A nanobody against an FAD-binding FR-type domain

The nanobody covered a surface where helices met neighboring loops on an FAD-binding FR-type domain-containing protein from Chloroflexota. The patch mixed acidic and polar side chains with a few hydrophobic ones. Every structure and every verdict on binding here came from computation, not from experiment.

Target sequence: MLKLWISKPENYLFKPGQYCTIGVDGIERAYSIASSPDENFLELFVELVEHGELSPIIWKMKIGDKLTLRPKAKGIFQIKDTNYNNYLLICTVTGIVPYVSYVRYFLNNNSSNMKFHILQGSSYMDEFGYLEELMTISKDYPDFVTYQPTISRPKDTRNEEWNGKTGRVNIIAENYINQKQLNIDNTIVYACGNPDMIIDIKEKLGQNKGFKVLEERFWK

Starting nanobody: QVKLEESGGGSVQAGGSLRLSCAASGHNFRSYSMGWFRQVPGKEREGVARIWLISGSPWYADSVRDRFTISQDNAKNTVYLQMNSLKLEDTAIYYCTLSKGPGLNNEKSVLVWGQGTQVTVSS

Predicted starting complex, target first:
Amino acid sequence: MLKLWISKPENYLFKPGQYCTIGVDGIERAYSIASSPDENFLELFVELVEHGELSPIIWKMKIGDKLTLRPKAKGIFQIKDTNYNNYLLICTVTGIVPYVSYVRYFLNNNSSNMKFHILQGSSYMDEFGYLEELMTISKDYPDFVTYQPTISRPKDTRNEEWNGKTGRVNIIAENYINQKQLNIDNTIVYACGNPDMIIDIKEKLGQNKGFKVLEERFWK
Amino acid sequence: QVKLEESGGGSVQAGGSLRLSCAASGHNFRSYSMGWFRQVPGKEREGVARIWLISGSPWYADSVRDRFTISQDNAKNTVYLQMNSLKLEDTAIYYCTLSKGPGLNNEKSVLVWGQGTQVTVSS
Repeated sequence: MLKLWISKPENYLFKPGQYCTIGVDGIERAYSIASSPDENFLELFVELVEHGELSPIIWKMKIGDKLTLRPKAKGIFQIKDTNYNNYLLICTVTGIVPYVSYVRYFLNNNSSNMKFHILQGSSYMDEFGYLEELMTISKDYPDFVTYQPTISRPKDTRNEEWNGKTGRVNIIAENYINQKQLNIDNTIVYACGNPDMIIDIKEKLGQNKGFKVLEERFWK
Repeated sequence: QVKLEESGGGSVQAGGSLRLSCAASGHNFRSYSMGWFRQVPGKEREGVARIWLISGSPWYADSVRDRFTISQDNAKNTVYLQMNSLKLEDTAIYYCTLSKGPGLNNEKSVLVWGQGTQVTVSS
């Protein structure tokens, strides 16, 4: 995993949750934008896909190397309805990226008392690329953001130092709703990342409990 | 209560360099941005540079991009502004600031102002 910072072109506009399309040598891929629209840079969170077309090239790039950027950000995975009190933001690994942009932006732009409840699942603790940032923000602004990372392989040696939540994020989400007494009248659900996680959330929270669920599946 | 201790500044010939420092004391929140505004007498204050202390993500005004570099030393709770290739129009009072979040270039978002440091660039 690496964080890639790209100089933002003058007058480049995007909204939190959108993705940009970057290219090298004629190969283009979409990446969700982690930075706030108010920052100078586009920040991307890139996983190395060893047999991928673009991520291996990115991994070899140096500061000052050039890439292409399509002129407009795209995507509908946004905070558009501010009438909800609670935003339950469920993700796996890189699905955290839209939520990082939400938190950074709405930290200074929250006129409606929005509360972000972030649940992030991963197999390994070293895959949480925004752990320190989100833990710090949730400590400083507990009425605005909560963050609960969970690992699904607690006995793996890569997780020996993990002392946080364990289990699949889908199970954590159901327990979280019950413990926090979140209801369909004041809560909207977002799910981003692993398709199997999203399908399960849509069934259990959407179909079975009546929550409104918005989703974004990551390609590849 | 957070206090800002500023240092650096002074006079330099055009094309020269200066380094400003600002140390924060008494704060318990790491989610702040620190940076500088500047004011030319008779004009409004303008944002110069800011750094998001959690991530190290910087912001620069267009007029100083590629000439100024903001950096942090978390062990000392200090930020630095390295000002290179200084121009006559960089002459101003530079105020260290502490503000909420990474992205606002708005003096109304500033929680704490330093007392200001004079920077004078001469030909």

Residues are numbered sequentially along each chain, not by an antibody scheme. At the start, Arg30 and Ser31 in the nanobody's CDR1 met target Glu132 and Asp140, while CDR2 reached target Asn40 and the helix bearing Glu133 and Ile137. CDR3 lay against target Arg104, Leu107 and Asn108. Each variant mutated the nanobody and was compared with the baseline, the best design up to that point.

The first variant changed Pro102 to Asn in CDR3, where the proline rested against target Glu39 and Arg104. The mutation was computed to be favorable and became the baseline. Asn102 only grazed the target, but nanobody Arg50 gained a hydrogen bond to the backbone of target Asp38, and Ser57 and Pro58 settled against target Trp5. The benefit may have come from this resettling of CDR2.

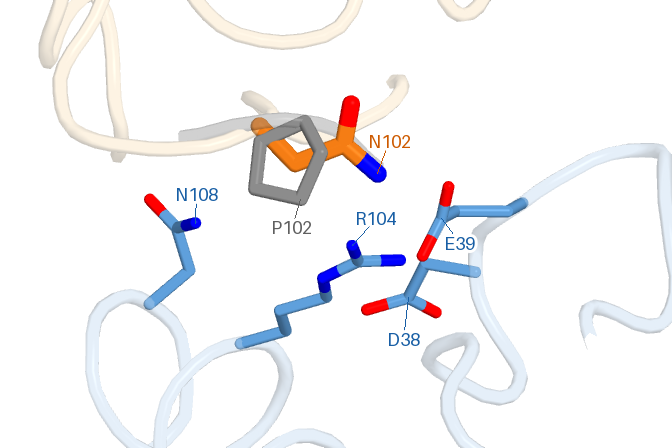
Pro102 to Asn near target Asp38, Glu39, Arg104 and Asn108, with the old side chain gray, the new one orange and target residues blue. In every panel, a dashed line is a polar contact in that particular model; the text goes by what most predictions agree on, which may be fewer bonds.

Next came Pro58 to Ile in CDR2, replacing a ring that lay against target Trp5 and Phe41. The computed effect was neutral, so the baseline stood. Ile58 merely brushed target Asn40 and Phe41, and Ser57 left Trp5. Gains elsewhere, including a hydrogen bond from Asn102 to target Glu39, may have offset the lost packing.

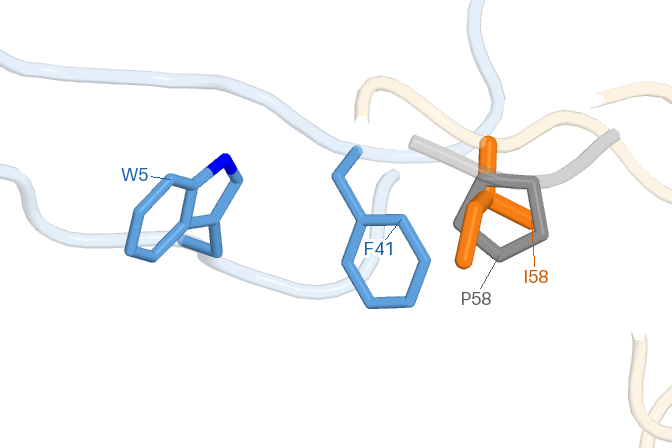
Pro58 to Ile beside target Trp5 and Phe41.

Ser55 to Tyr and Ser57 to Phe were tried together in CDR2. Ser55 had skimmed target Trp5, while Ser57 packed against it and hydrogen-bonded to target Glu39. The pair was expected to hurt and was dropped. Tyr55 formed hydrogen bonds with target Arg104 and Glu133, and Phe57 stayed on Trp5, but position 57 lost its hydrogen bond and Pro58 left Trp5 and Phe41. The two rings may have displaced more useful contacts than they added.

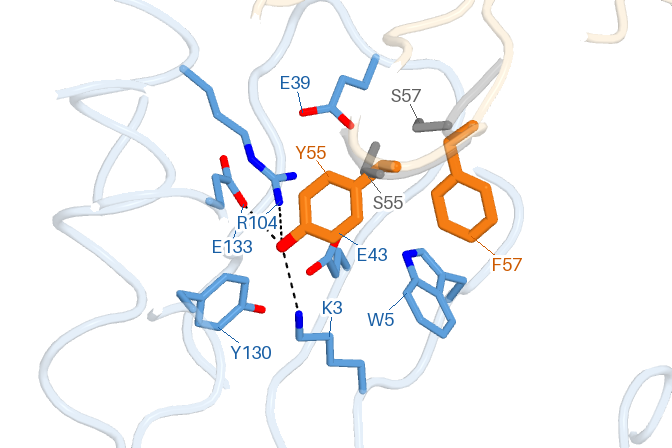
Ser55 to Tyr and Ser57 to Phe among target Trp5, Glu39, Arg104 and Glu133.

Gly103 to Ile altered a CDR3 residue in only faint contact with target Asn108. It was computed to be strongly unfavorable and was discarded. No reliable binding arrangement emerged, so there were no contacts to interpret. Glycine allows backbone angles that a branched residue resists, and the loop may have needed them.

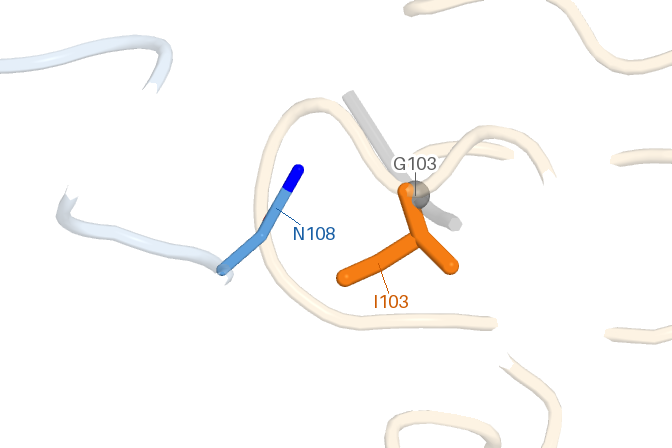
Gly103 to Ile near target Asn108.

Its neighbor, which leaned on target Asn108, was then changed from Leu104 to Thr. Predicted binding stayed about the same, and the leucine remained. Thr104 packed against target Asp38 as well as Asn108, while Pro58 lost its aromatic partners. This polar spot apparently did not require a large hydrophobic side chain.

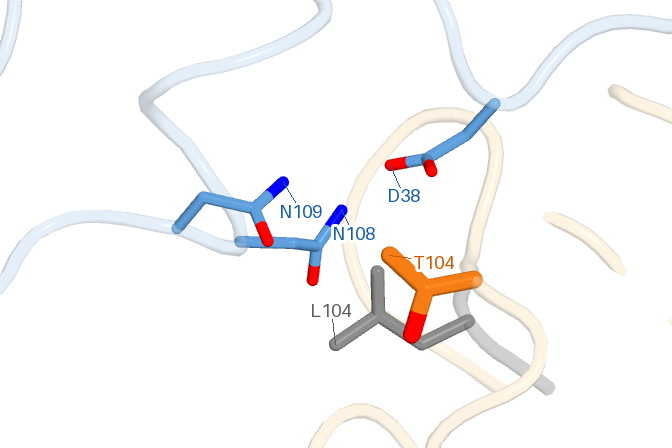
Leu104 to Thr beside target Asp38, Asn108 and Asn109.

Gly101 to Leu added a side chain where the CDR3 backbone hydrogen-bonded to target Tyr141. This was expected to hurt, leaving the baseline unchanged. Leu101 packed against target Leu107, and its backbone bonded to Asn108 instead. Nanobody Lys100 lost its own packing on Leu107, and Arg50 its bond to target Asp38, suggesting that the leucine took over a neighbor's contact and disturbed the fit.

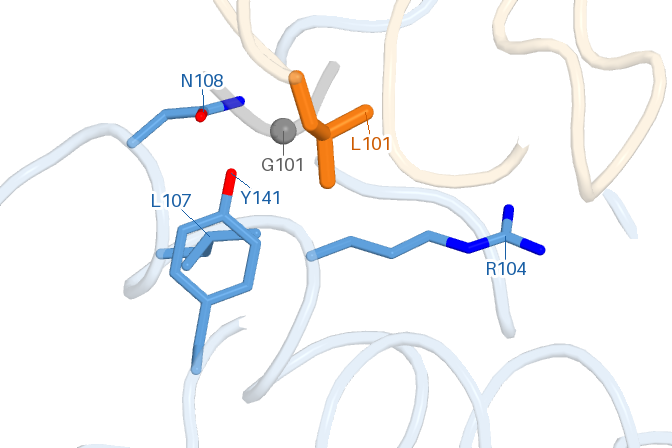
Gly101 to Leu among target Arg104, Leu107, Asn108 and Tyr141.

One variant combined Ser31 to Thr, Asn102 to Leu, Leu104 to Thr and Ser109 to Lys. Ser31 had hydrogen-bonded to target Asp140, Leu104 had packed on target Asn108, and the other two had made only glancing contacts. The set was computed to be favorable, and all four entered the baseline.

Thr31 kept the hydrogen bond and added packing against target Thr136, Ile137 and Tyr141. Leu102 lay against target Glu39 and Arg104, its backbone bonded to Asn108. Thr104 and Lys109 made little contact. Fuller packing at 31 and 102 was a plausible cause, though no single mutation could be credited.

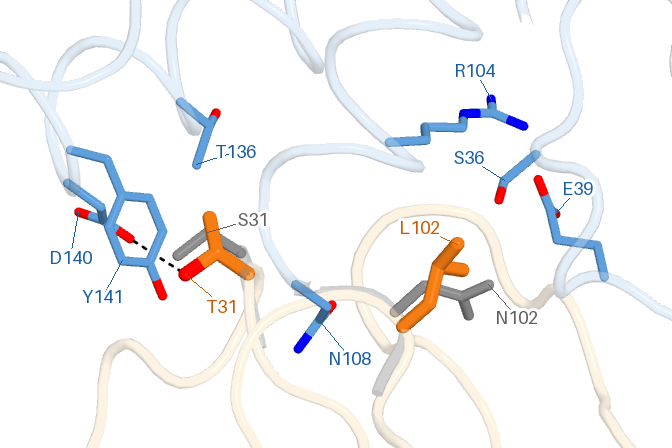
Ser31 to Thr and Asn102 to Leu near target Glu39, Arg104, Asn108, Thr136, Asp140 and Tyr141.

Pro58 to Ile was tried again on this baseline, where the proline still packed against target Trp5 and Phe41. Here it was computed to be unfavorable and was not kept. Ile58 made a backbone hydrogen bond with target Asn40 but gave up the aromatic packing, and Lys100 lost its bond to the backbone of target Leu107. Isoleucine fitted the aromatics poorly in both attempts, so its cost probably depended on what compensated elsewhere.

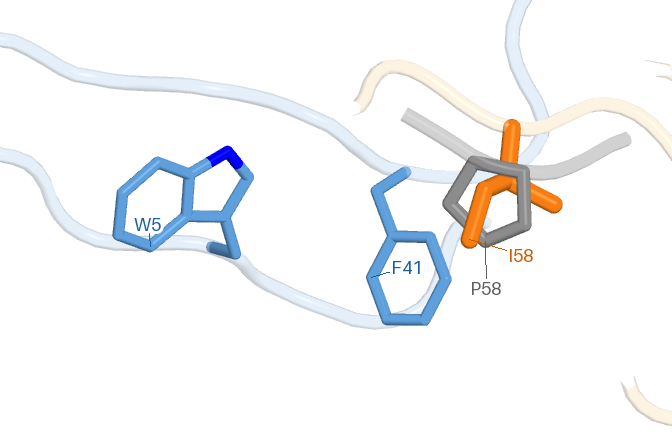
Pro58 to Ile on the updated baseline, beside target Trp5 and Phe41.

Arg30 to Tyr, Thr31 to Asp, Arg50 to Tyr and Leu102 to Tyr arrived together. Arg30 had formed a salt bridge with target Glu132, Thr31 had bonded to Asp140, Arg50 had grazed Asp38, and Leu102 had packed on Glu39 and Arg104. The combination was expected to hurt and was set aside.

The nanobody shifted on the target. Tyr30 packed against target Thr136 and Ile137, Asp31 moved to Leu107 and Asn108, and Tyr102 hydrogen-bonded to Ser36, but the salt bridge was gone. Removing two positive charges and adding a negative one probably suited this acidic surface poorly.

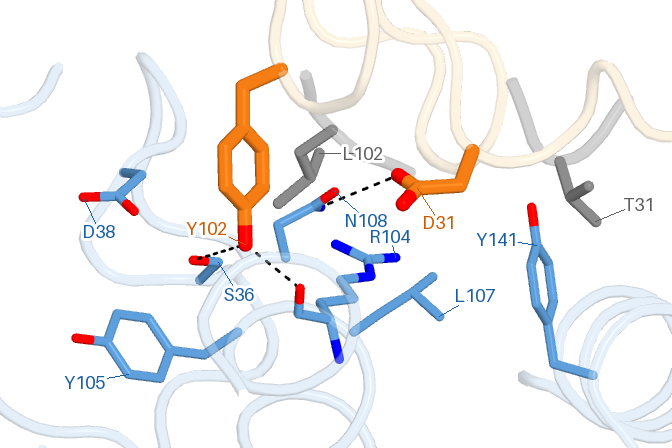
Leu102 to Tyr and Thr31 to Asp near target Ser36, Asp38, Arg104, Leu107 and Asn108.

Another variant paired Trp52 to Phe in CDR2 with Leu102 to Pro. The tryptophan had packed against target Arg104, Glu133 and Ile137, and the leucine against Glu39 and Arg104. Together they were expected to help, and both were carried forward.

Phe52 retained Arg104 and Glu133, and Pro102 retained the leucine's packing partners. Thr31 left target Asp140 for Glu133, Tyr32 bonded to target Tyr141, and Arg50 regained its bond to Asp38. The smaller ring may have eased the fit, but its role was not isolated. Since replacing Pro102 had earlier been favorable, the preference there seemed to depend on context.

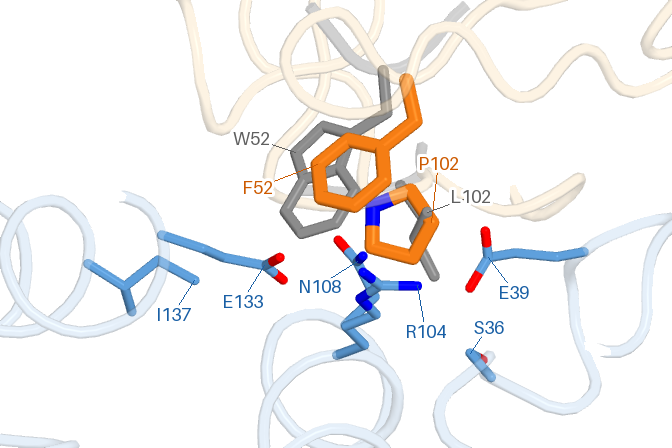
Trp52 to Phe and Leu102 to Pro among target Glu39, Arg104, Asn108, Glu133 and Ile137.

Lys100 to Tyr replaced a CDR3 residue that packed against target Leu107 and Tyr141 and hydrogen-bonded to the Leu107 backbone. The computed effect was strongly unfavorable, and lysine stayed. Tyr100 kept contact with Tyr141 and a backbone bond to target Asn108, but lost Leu107, while CDR1 and CDR2 also shed contacts. A rigid ring probably could not copy lysine's flexible chain and hydrogen-bonding tip.

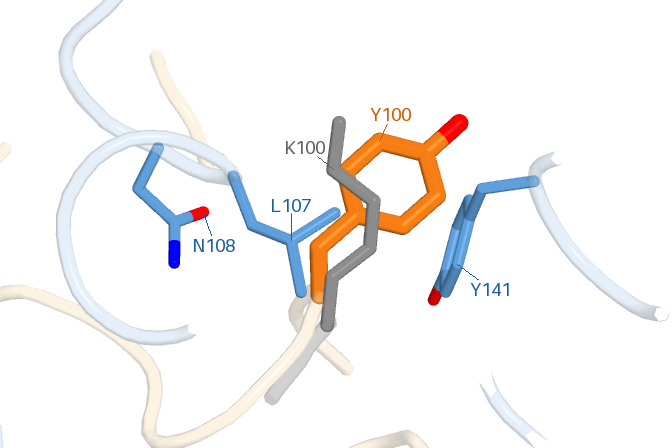
Lys100 to Tyr beside target Leu107, Asn108 and Tyr141.

Thr31 to Leu, Tyr32 to His, Ser55 to Asp and Gly56 to Ala were then combined. Thr31 had packed against target Glu133, Thr136 and Ile137, Tyr32 had bonded to Tyr141, and the two CDR2 residues had sat by Trp5. This variant was expected to hurt badly and was abandoned. The complex could not be modelled with confidence, so contacts offered no explanation and no single mutation could be blamed.

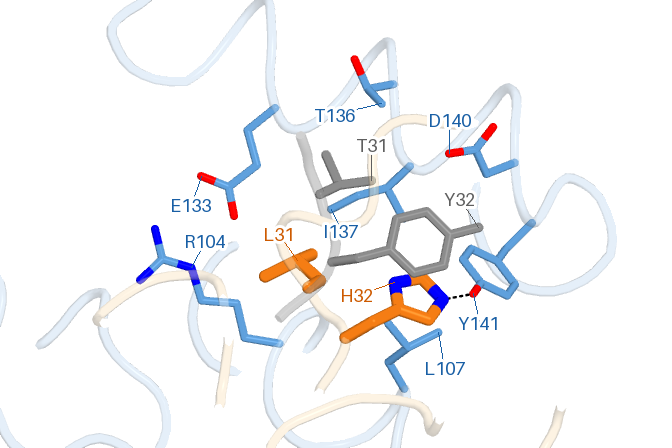
Thr31 to Leu and Tyr32 to His near target Glu133, Thr136, Ile137, Asp140 and Tyr141.

Phe52 to Tyr added a hydroxyl to the ring lying against target Arg104 and Glu133. It was computed to be favorable and joined the baseline. Tyr52 preserved that packing and gained a hydrogen bond to Glu133. The likely reason was that the hydroxyl gave the carboxylate a partner with little added bulk.

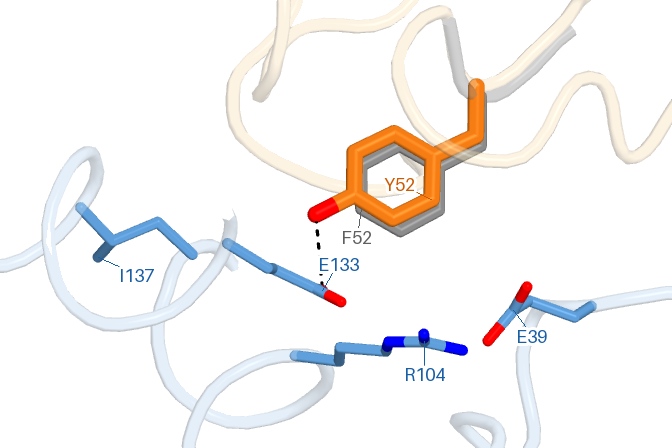
Phe52 to Tyr among target Glu39, Arg104, Glu133 and Ile137.

Thr104 to Ser removed a methyl group from a residue now packed against target Asn108. The change was expected to hurt, so threonine was retained. Ser104 touched target Asp38 instead, and hydrogen bonds from Tyr32 to target Asp140 and from Lys100 to target Leu107 disappeared. Serine may have been too small to brace CDR3 as leucine or threonine could.

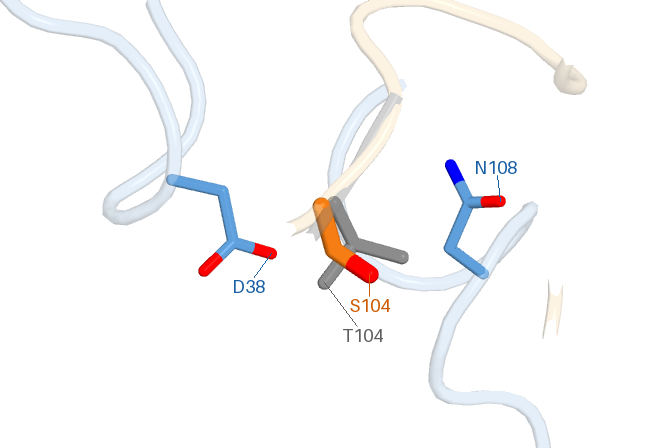
Thr104 to Ser between target Asp38 and Asn108.

The best design overall was the Tyr52 variant, with a confidently modelled interface and predicted binding far better than at the start. Its net mutations were Ser31 to Thr, Trp52 to Tyr, Leu104 to Thr and Ser109 to Lys.

Final nanobody: QVKLEESGGGSVQAGGSLRLSCAASGHNFRTYSMGWFRQVPGKEREGVARIYLISGSPWYADSVRDRFTISQDNAKNTVYLQMNSLKLEDTAIYYCTLSKGPGTNNEKKVLVWGQGTQVTVSS

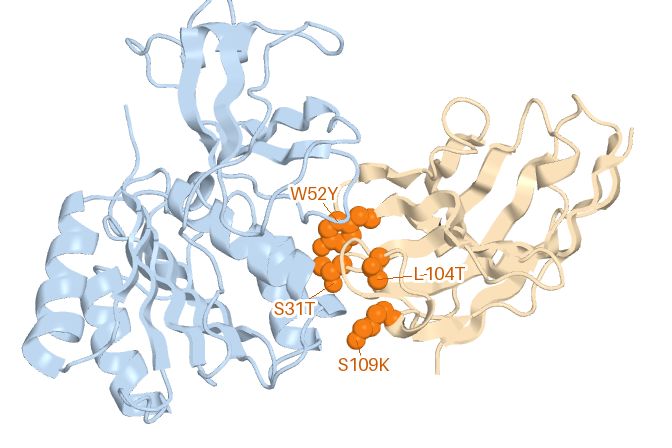
The final complex, with the target pale blue, the nanobody pale orange and side chains that differ from the start as orange spheres.

Along the target's acidic helix, the predictions favored a nanobody with Arg30 opposite Glu132, a compact Thr31 against Thr136 and Ile137, Tyr32 bonding to Asp140 and Tyr141, and Tyr52 both packing and bonding at Glu133. Of these, only the last was tested alone. They also favored Lys100 reaching target Leu107, and small serines at 55 and 57 with Pro58 by target Trp5 and Phe41. Position 102 accepted several side chains, while 104 did better with threonine than serine. The changes to avoid were bulky replacements for Gly101 or Gly103, an aromatic ring at 100, paired rings at 55 and 57 and, less certainly, a more negative binding face.